The starting design is a 66-residue minibinder against a bacterial gluconate 5-dehydrogenase. Its first helix lies across a largely hydrophobic patch, while its second strand pairs with a target strand, backbone to backbone. All structures and binding outcomes here are computed, and none has been measured.

Target sequence: MPMEAWHKVLNVNVTGTFLMSKAAGRHMIRQKSGKIINIASVAGLKGTDPRFMDTIGYNTSKGAIVTFTKDLAAKWGPDNVHVNAIAPGFFPTKMSKGLLDQGKEMVLDRTPLRRLGGEEDLMGAALFLASRASDYVTGEILSVDGGMNAV

Starting design: SPIKAIRRVVRAHIKAQDLMPENPDDPEAFDPPQILPGLFKNEDGEDVFIQTARLLKKDEDDDDLN

Structure prediction before any mutation:
Amino acid sequence: MPMEAWHKVLNVNVTGTFLMSKAAGRHMIRQKSGKIINIASVAGLKGTDPRFMDTIGYNTSKGAIVTFTKDLAAKWGPDNVHVNAIAPGFFPTKMSKGLLDQGKEMVLDRTPLRRLGGEEDLMGAALFLASRASDYVTGEILSVDGGMNAV
Amino acid sequence: SPIKAIRRVVRAHIKAQDLMPENPDDPEAFDPPQILPGLFKNEDGEDVFIQTARLLKKDEDDDDLN
């Protein structure tokens, strides 16, 4: 991976998350109320098989979001600001559909629910973390991955 | 409504996971909007921010990343 690509992925995913959290959090801390939901990935929770995902810069950047989420939750919890993340698994897209056609069997074999994710699979997790239902949940990384990270 | 805001962010995330937009000529496919689209109020009036999925910076940077 070229150094330029490495720096760019980290700047977009890690520095970008930091800057946006800082902007949103300033208001939430002042009012003692708020919920931040970051987007991690199953690729940030453990290594991925290079036969279907060979993306060390992306994986590293999403691993950074895990620790960032937990540390910010610890620091902003006293201000009643919740900081959590969703860690999505694999979802069909136009570009990744071409890639997944060759590796789909390997992904499904590693996915206990034996299917890819869809839009509605993320909506429930986001609604939970965005609502009062999660008022005692902070610093949590919620995997929405069909069980991939559990095995 | 909070549901509409969440659905917009979820769709943006699924689209960004491809690293190639469905419409590569769309200037918004690579940049977040100027407004904070992931910032909304939930049904209890509490501010919620969902980090939007971020693509790489504009087209010149994409060419270098490959």

On the binder's helix, I6, V10 and I14 cover a surface that includes target L122, M123 and L127, and R7 and R11 form salt bridges with target E119. On its second strand, D47, F49 and Q51 pair with target K35 and I37. Each step mutates the template, meaning the best design so far, and is compared with it. Residues belong to the binder unless marked as the target's.

## Step 1

What does E to Y at position 46, in the second strand, do?

It ranks worse and is dropped. E46 rests against target G34 and K35 and hydrogen-bonds to that glycine's backbone, though it sits near the like charge of target D135. Removing the charge might seem helpful, but the tyrosine variant cannot be placed reliably, so the cause is unclear.

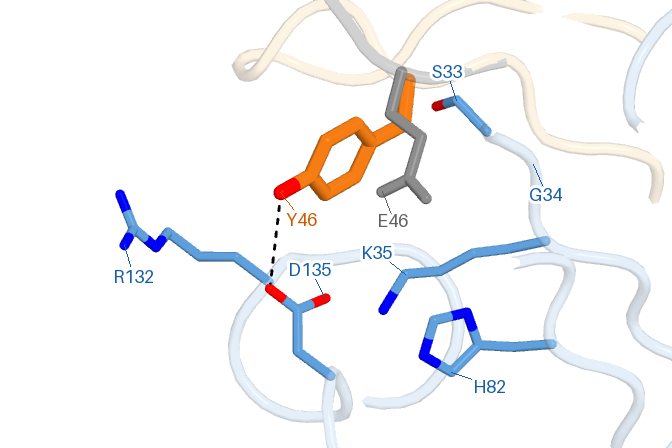
E to Y at position 46, with the old side chain gray, the new one orange and target residues, including G34, K35 and D135, blue. In every panel, a dashed line is a polar contact in that particular model; the text follows the consensus of the predictions, so the two can differ.

## Step 2

How do R to H at position 7, M to R at position 20 and V to Y at position 48 fare together?

Predicted affinity is lower, so the template stays. R7 forms salt bridges with target E119 and E120, M20 grazes target M95, and V48 sits against target K35 and A130. The variant's placement is uncertain. A mostly neutral histidine would probably weaken the salt bridges, but no mutation is isolated.

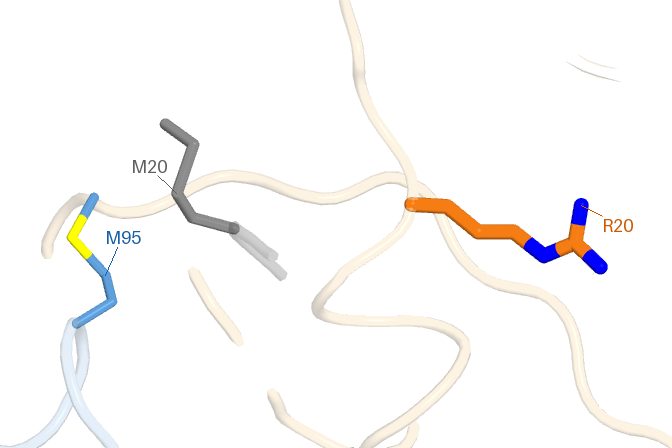
M to R at position 20 near target M95, with the variant overlaid on the earlier pose.

## Step 3

What follows from I to W at position 6, in the first helix?

The mutation is predicted to diminish binding and is not kept. I6 fits against target M123, A126 and L127. Tryptophan is also hydrophobic but may be too bulky here, although there is no dependable structure to confirm it.

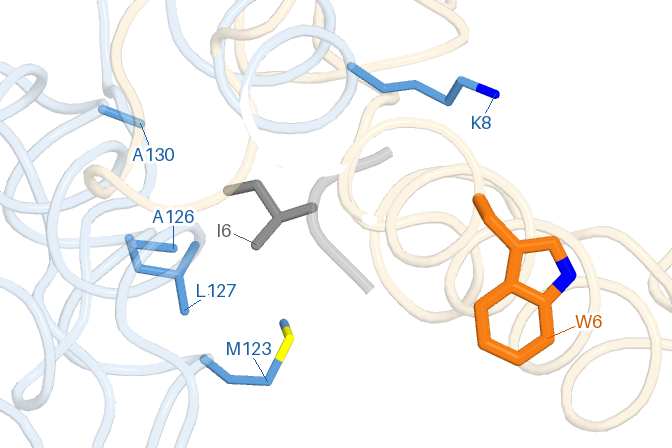
I to W at position 6, overlaid on the earlier pose beside target M123, A126 and L127.

## Step 4

What happens with D to E at position 18, P to M at position 24 and D to G at position 59?

The design ranks far better and becomes the template. D18 touches target T93 and hydrogen-bonds to the backbone of target M95, whereas the longer E18 lies against target T93 and K94. P24 has no lasting contact, but M24 reaches target T55 and Y58, and replacing proline may also steady the helix. Loop position 59 stays off the interface. Elsewhere, Q17 gains target F90, and I35 gains target G16 and M20. The credit belongs to the mutations as a group.

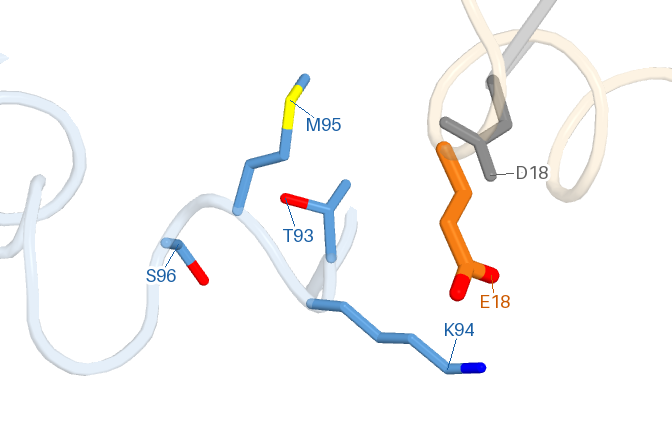
D to E at position 18 beside target T93, K94 and M95.

## Step 5

Where do I to F at position 6, I to T at position 35 and V to D at position 48 leave the design?

It ranks far worse and is discarded. In the template, I6 meets the patch around target M123, I35 in the first strand covers target G16 and M20, and V48 touches target K35 and A130. No reliable arrangement emerges for the variant. Crowding at position 6 and lost hydrophobic packing on the strands are both plausible.

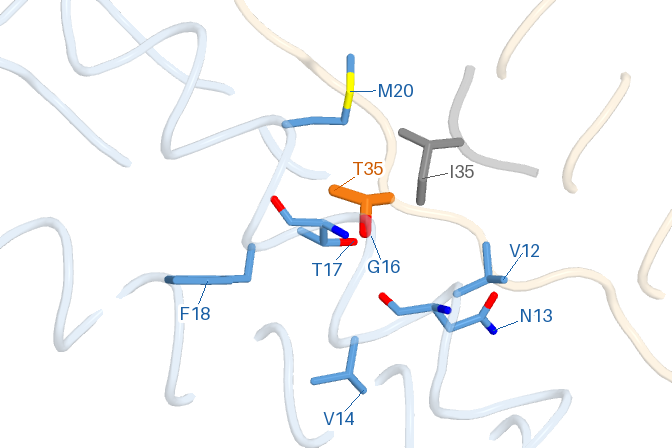
I to T at position 35, overlaid on the earlier pose near target G16 and M20.

## Step 6

Does D to T at position 47, in the second strand, matter?

Predicted affinity is far lower, so aspartate stays. Both residues pair with the backbone of target K35, but D47 also hydrogen-bonds to target H27 and Q31, while T47 instead leans on target M28. Those polar bonds appear to be worth much more than the replacement packing.

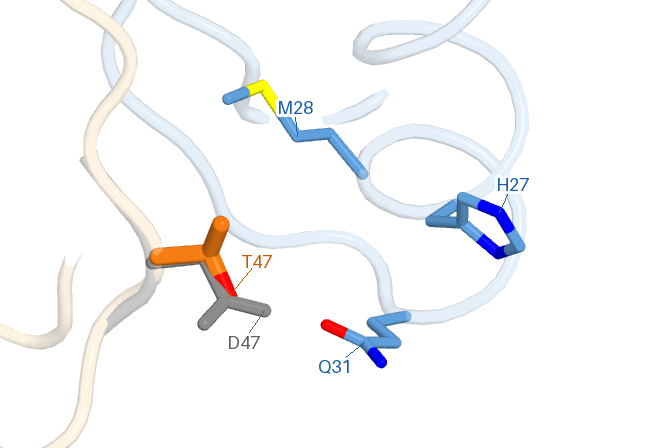
D to T at position 47 with target H27, M28 and Q31.

## Step 7

What is the effect of D to S at position 61, in a loop?

It is predicted to boost binding and joins the template. Neither residue holds a contact with the target, so the interface does not explain the gain. Less charge in the binder's acidic tail is one possible reason.

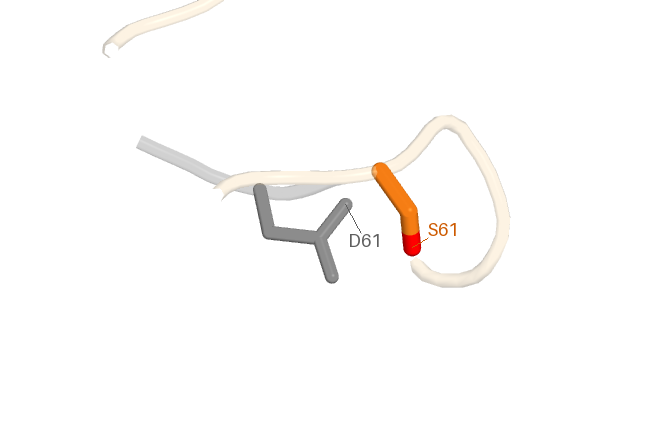
D to S at position 61, with the old binder overlaid on the new pose and no target residue close enough to draw.

## Step 8

How does the design respond to V to I at position 10, Q to E at position 17 and I to W at position 35?

It ranks far worse, and the template stands. I10 keeps the valine's contacts with target L122 and M123 but loses target E119. Q17 hydrogen-bonds to the backbone of target G89 and F91 and touches target F90, all of which E17 gives up, perhaps because glutamate lacks the amide's hydrogen-bond donor. W35 retains target M20 but loses target G16. Any of these could contribute.

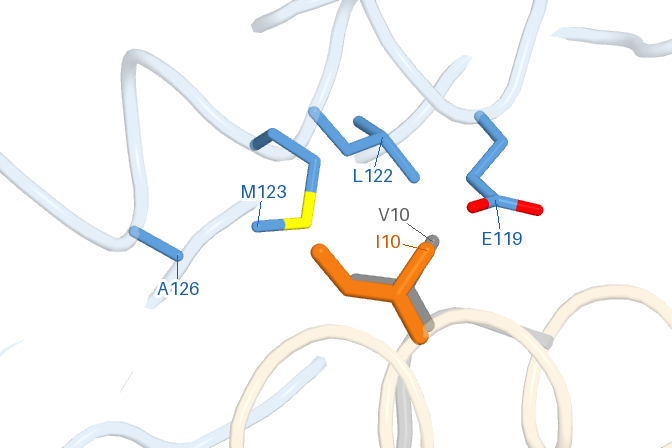
V to I at position 10 among target E119, L122 and M123.

## Step 9

What comes of M to Y at position 20, P to I at position 33 and Q to N at position 51?

Together they are predicted to diminish binding greatly, and none is kept. In the template, M20 touches target T55 and Y58, and loop residue P33 touches target V12. Their replacements make no lasting contact. The shorter N51 still hydrogen-bonds to target S21 and N38 but loses the backbone pairing with target I39. The damage cannot be assigned to one site.

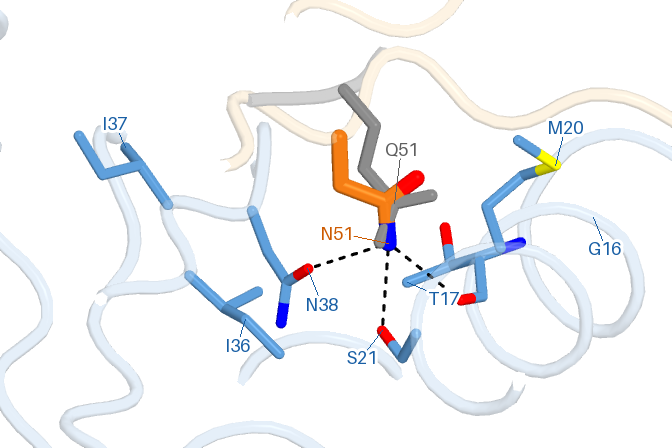
Q to N at position 51 near target T17, S21 and N38.

## Step 10

How does M to H at position 24, in the first helix, compare?

It ranks about the same, so methionine remains. In the current template M24 touches target M1, and histidine keeps that contact while adding target T55. Either side chain seems able to serve here.

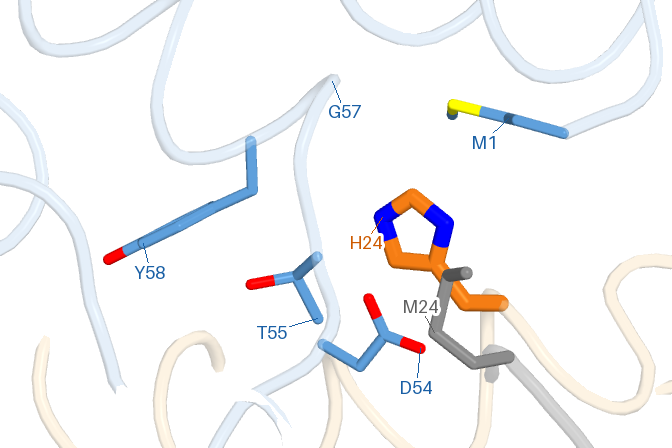
M to H at position 24 with target M1, T55 and Y58.

## Step 11

What do P to G at position 33 and T to V at position 52 bring?

Predicted affinity is lower, and both are dropped. P33 rests on target V12, which glycine only brushes, while position 52 touches target I39 with either residue. A looser, less well packed loop is a reasonable explanation, though the valine cannot be excluded.

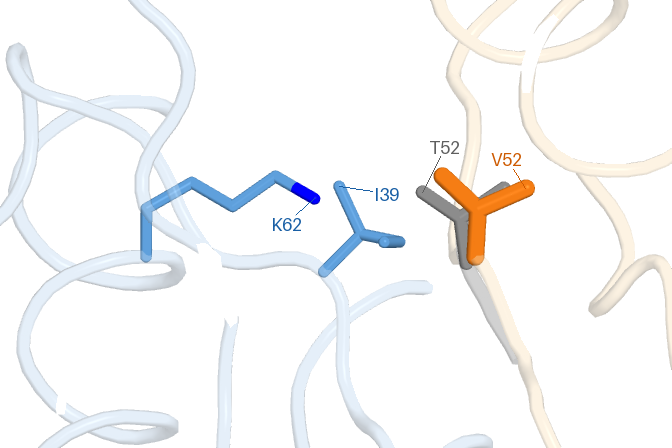
T to V at position 52 beside target I39 and K62.

## Step 12

What happens with N to Y at position 23 and A to M at position 53?

The pair ranks better and enters the template. On the helix, N23 has no stable partner, whereas Y23 lies against target A5 and V9. On the second strand, A53 touches only target N13, and M53 also reaches target V12 and Y58. Both larger side chains probably bury more hydrophobic surface, but their shares are unknown. E18 also gains a hydrogen bond to target T93.

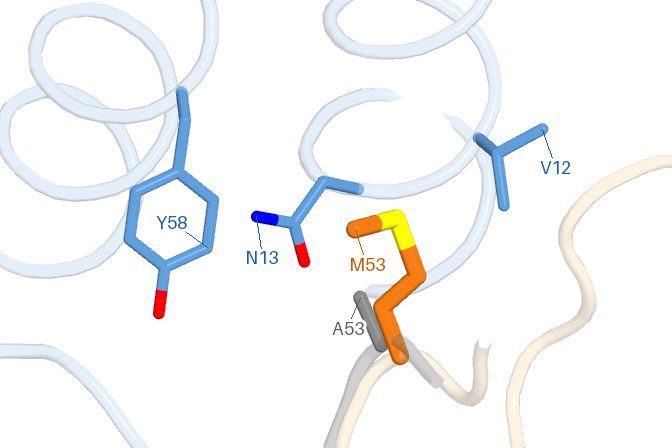
A to M at position 53 with target V12, N13 and Y58.

## Step 13

How do M to Y at position 20 and F to L at position 49 fare?

Predicted affinity is essentially unchanged, and the template stays. Y20 keeps the methionine's contacts with target T55 and Y58, adds target V9 and hydrogen-bonds to the backbone of target Y58. L49 has the same partners as F49. Losses elsewhere, including the bond from E18 to target T93, may offset the gains.

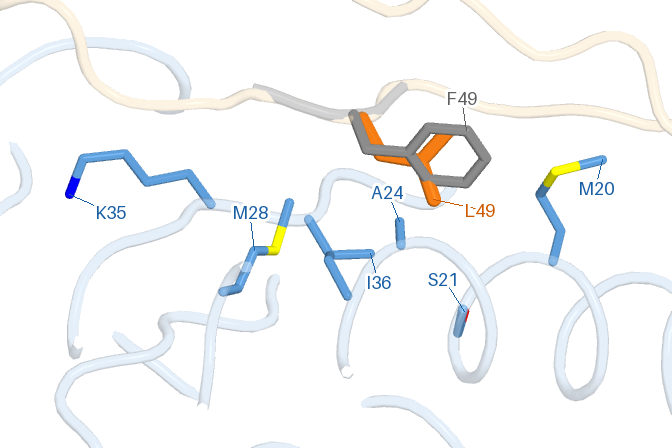
F to L at position 49 near target M20, A24 and I36.

## Step 14

What results from R to W at position 11, E to L at position 18 and N to M at position 42?

The variant ranks far worse and is set aside. R11 forms a salt bridge with target E119, E18 hydrogen-bonds to target T93, and N42 in the first strand bonds to the backbone of target A130. The new complex is too uncertain to read, but trading these polar side chains for hydrophobic ones probably sacrifices those interactions.

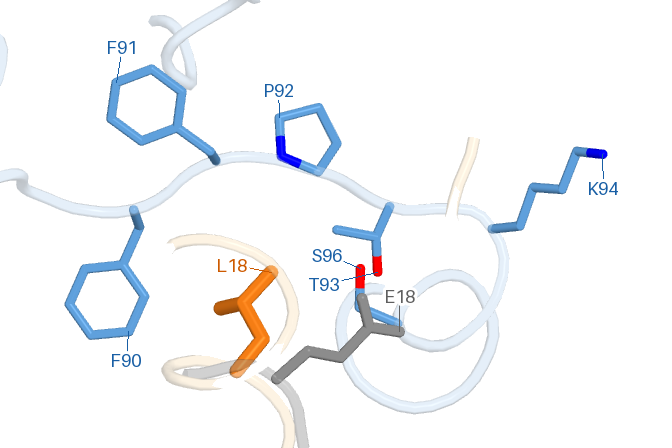
E to L at position 18 near target F91, T93 and K94.

## Step 15

Where do I to Y at position 35, V to F at position 48 and Q to Y at position 51 lead?

Predicted affinity is far lower, so none is carried forward. Y35 loses the isoleucine's contact with target T17, while F48 keeps target K35 and A130. Y51 rests on target G16 and T17, without the glutamine's hydrogen bonds to target S21 and N38 or its pairing with target I37 and I39. That lost network is a likely cause, though the mutations are not separated.

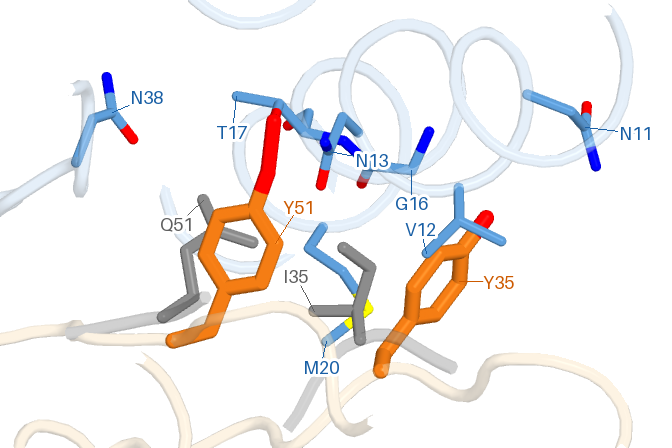
Q to Y at position 51 and I to Y at position 35 around target G16, T17, M20 and N38.

## Step 16

What does F to L at position 49 do alone?

The ranking hardly moves, and phenylalanine stays. Both residues sit against target M20, A24 and I36 and pair with target K35 and I37. The site appears to accept a hydrophobic side chain with or without a ring.

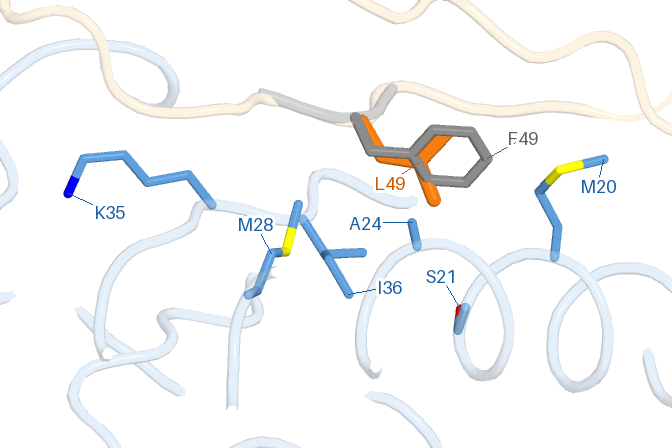
F to L at position 49 with target M20, A24, K35 and I36.

## Step 17

How do P to D at position 21, Y to F at position 23 and G to S at position 38 compare?

They rank about level with the template, which is retained. P21 touches target M53 and T55, while D21 keeps the latter and hydrogen-bonds to the backbone of target D54. F23 holds target A5 and trades target V9 for target K8. Position 38 makes no lasting contact either way. The exchanges seem to balance.

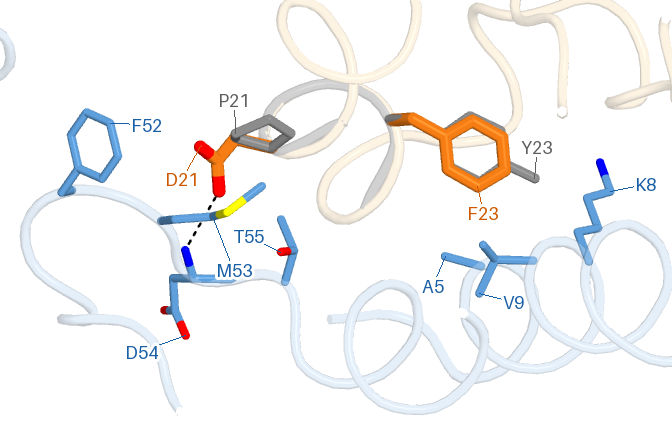
P to D at position 21 and Y to F at position 23 near target A5, K8, D54 and T55.

## The final design

The best design is the template from step 12, which ranks far better than the start. It carries D to E at position 18, N to Y at position 23, P to M at position 24, A to M at position 53, D to G at position 59 and D to S at position 61.

Final sequence: SPIKAIRRVVRAHIKAQELMPEYMDDPEAFDPPQILPGLFKNEDGEDVFIQTMRLLKKGESDDDLN

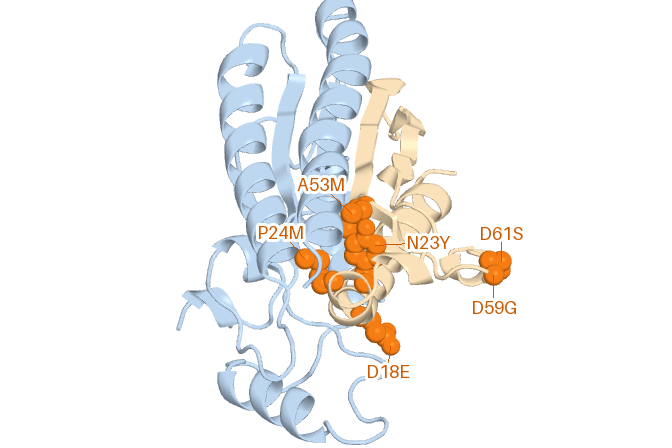
The whole final complex, with the target pale blue, the binder pale orange and side chains that differ from the start as orange spheres.

## What this target wants

On the helix, the predictions favor aliphatic residues at positions 6, 10 and 14 against the patch around target L122 and M123, with arginines at 7 and 11 facing target E119. Farther along, they favor glutamine at 17 and glutamate at 18 beside the target loop from F90 to T93.

On the second strand, they favor intact backbone pairing, with D47 and Q51 supplying side-chain hydrogen bonds, a compact valine at 48 and phenylalanine or leucine at 49. The best-ranked design extends its packing through P33, I35, an aromatic residue at 23 and methionines at 20, 24 and 53, with tyrosine tolerated at 20 in the final template and histidine at 24 in an earlier one. Away from the interface, serine is preferred to aspartate at 61.

Single mutations argue against tryptophan at 6, tyrosine at 46 and especially threonine at 47. With less certainty, combined mutations argue against aromatic or polar replacements at 35 and 48, removing the proline at 33, and swapping the interface's salt bridges and hydrogen bonds for hydrophobic bulk.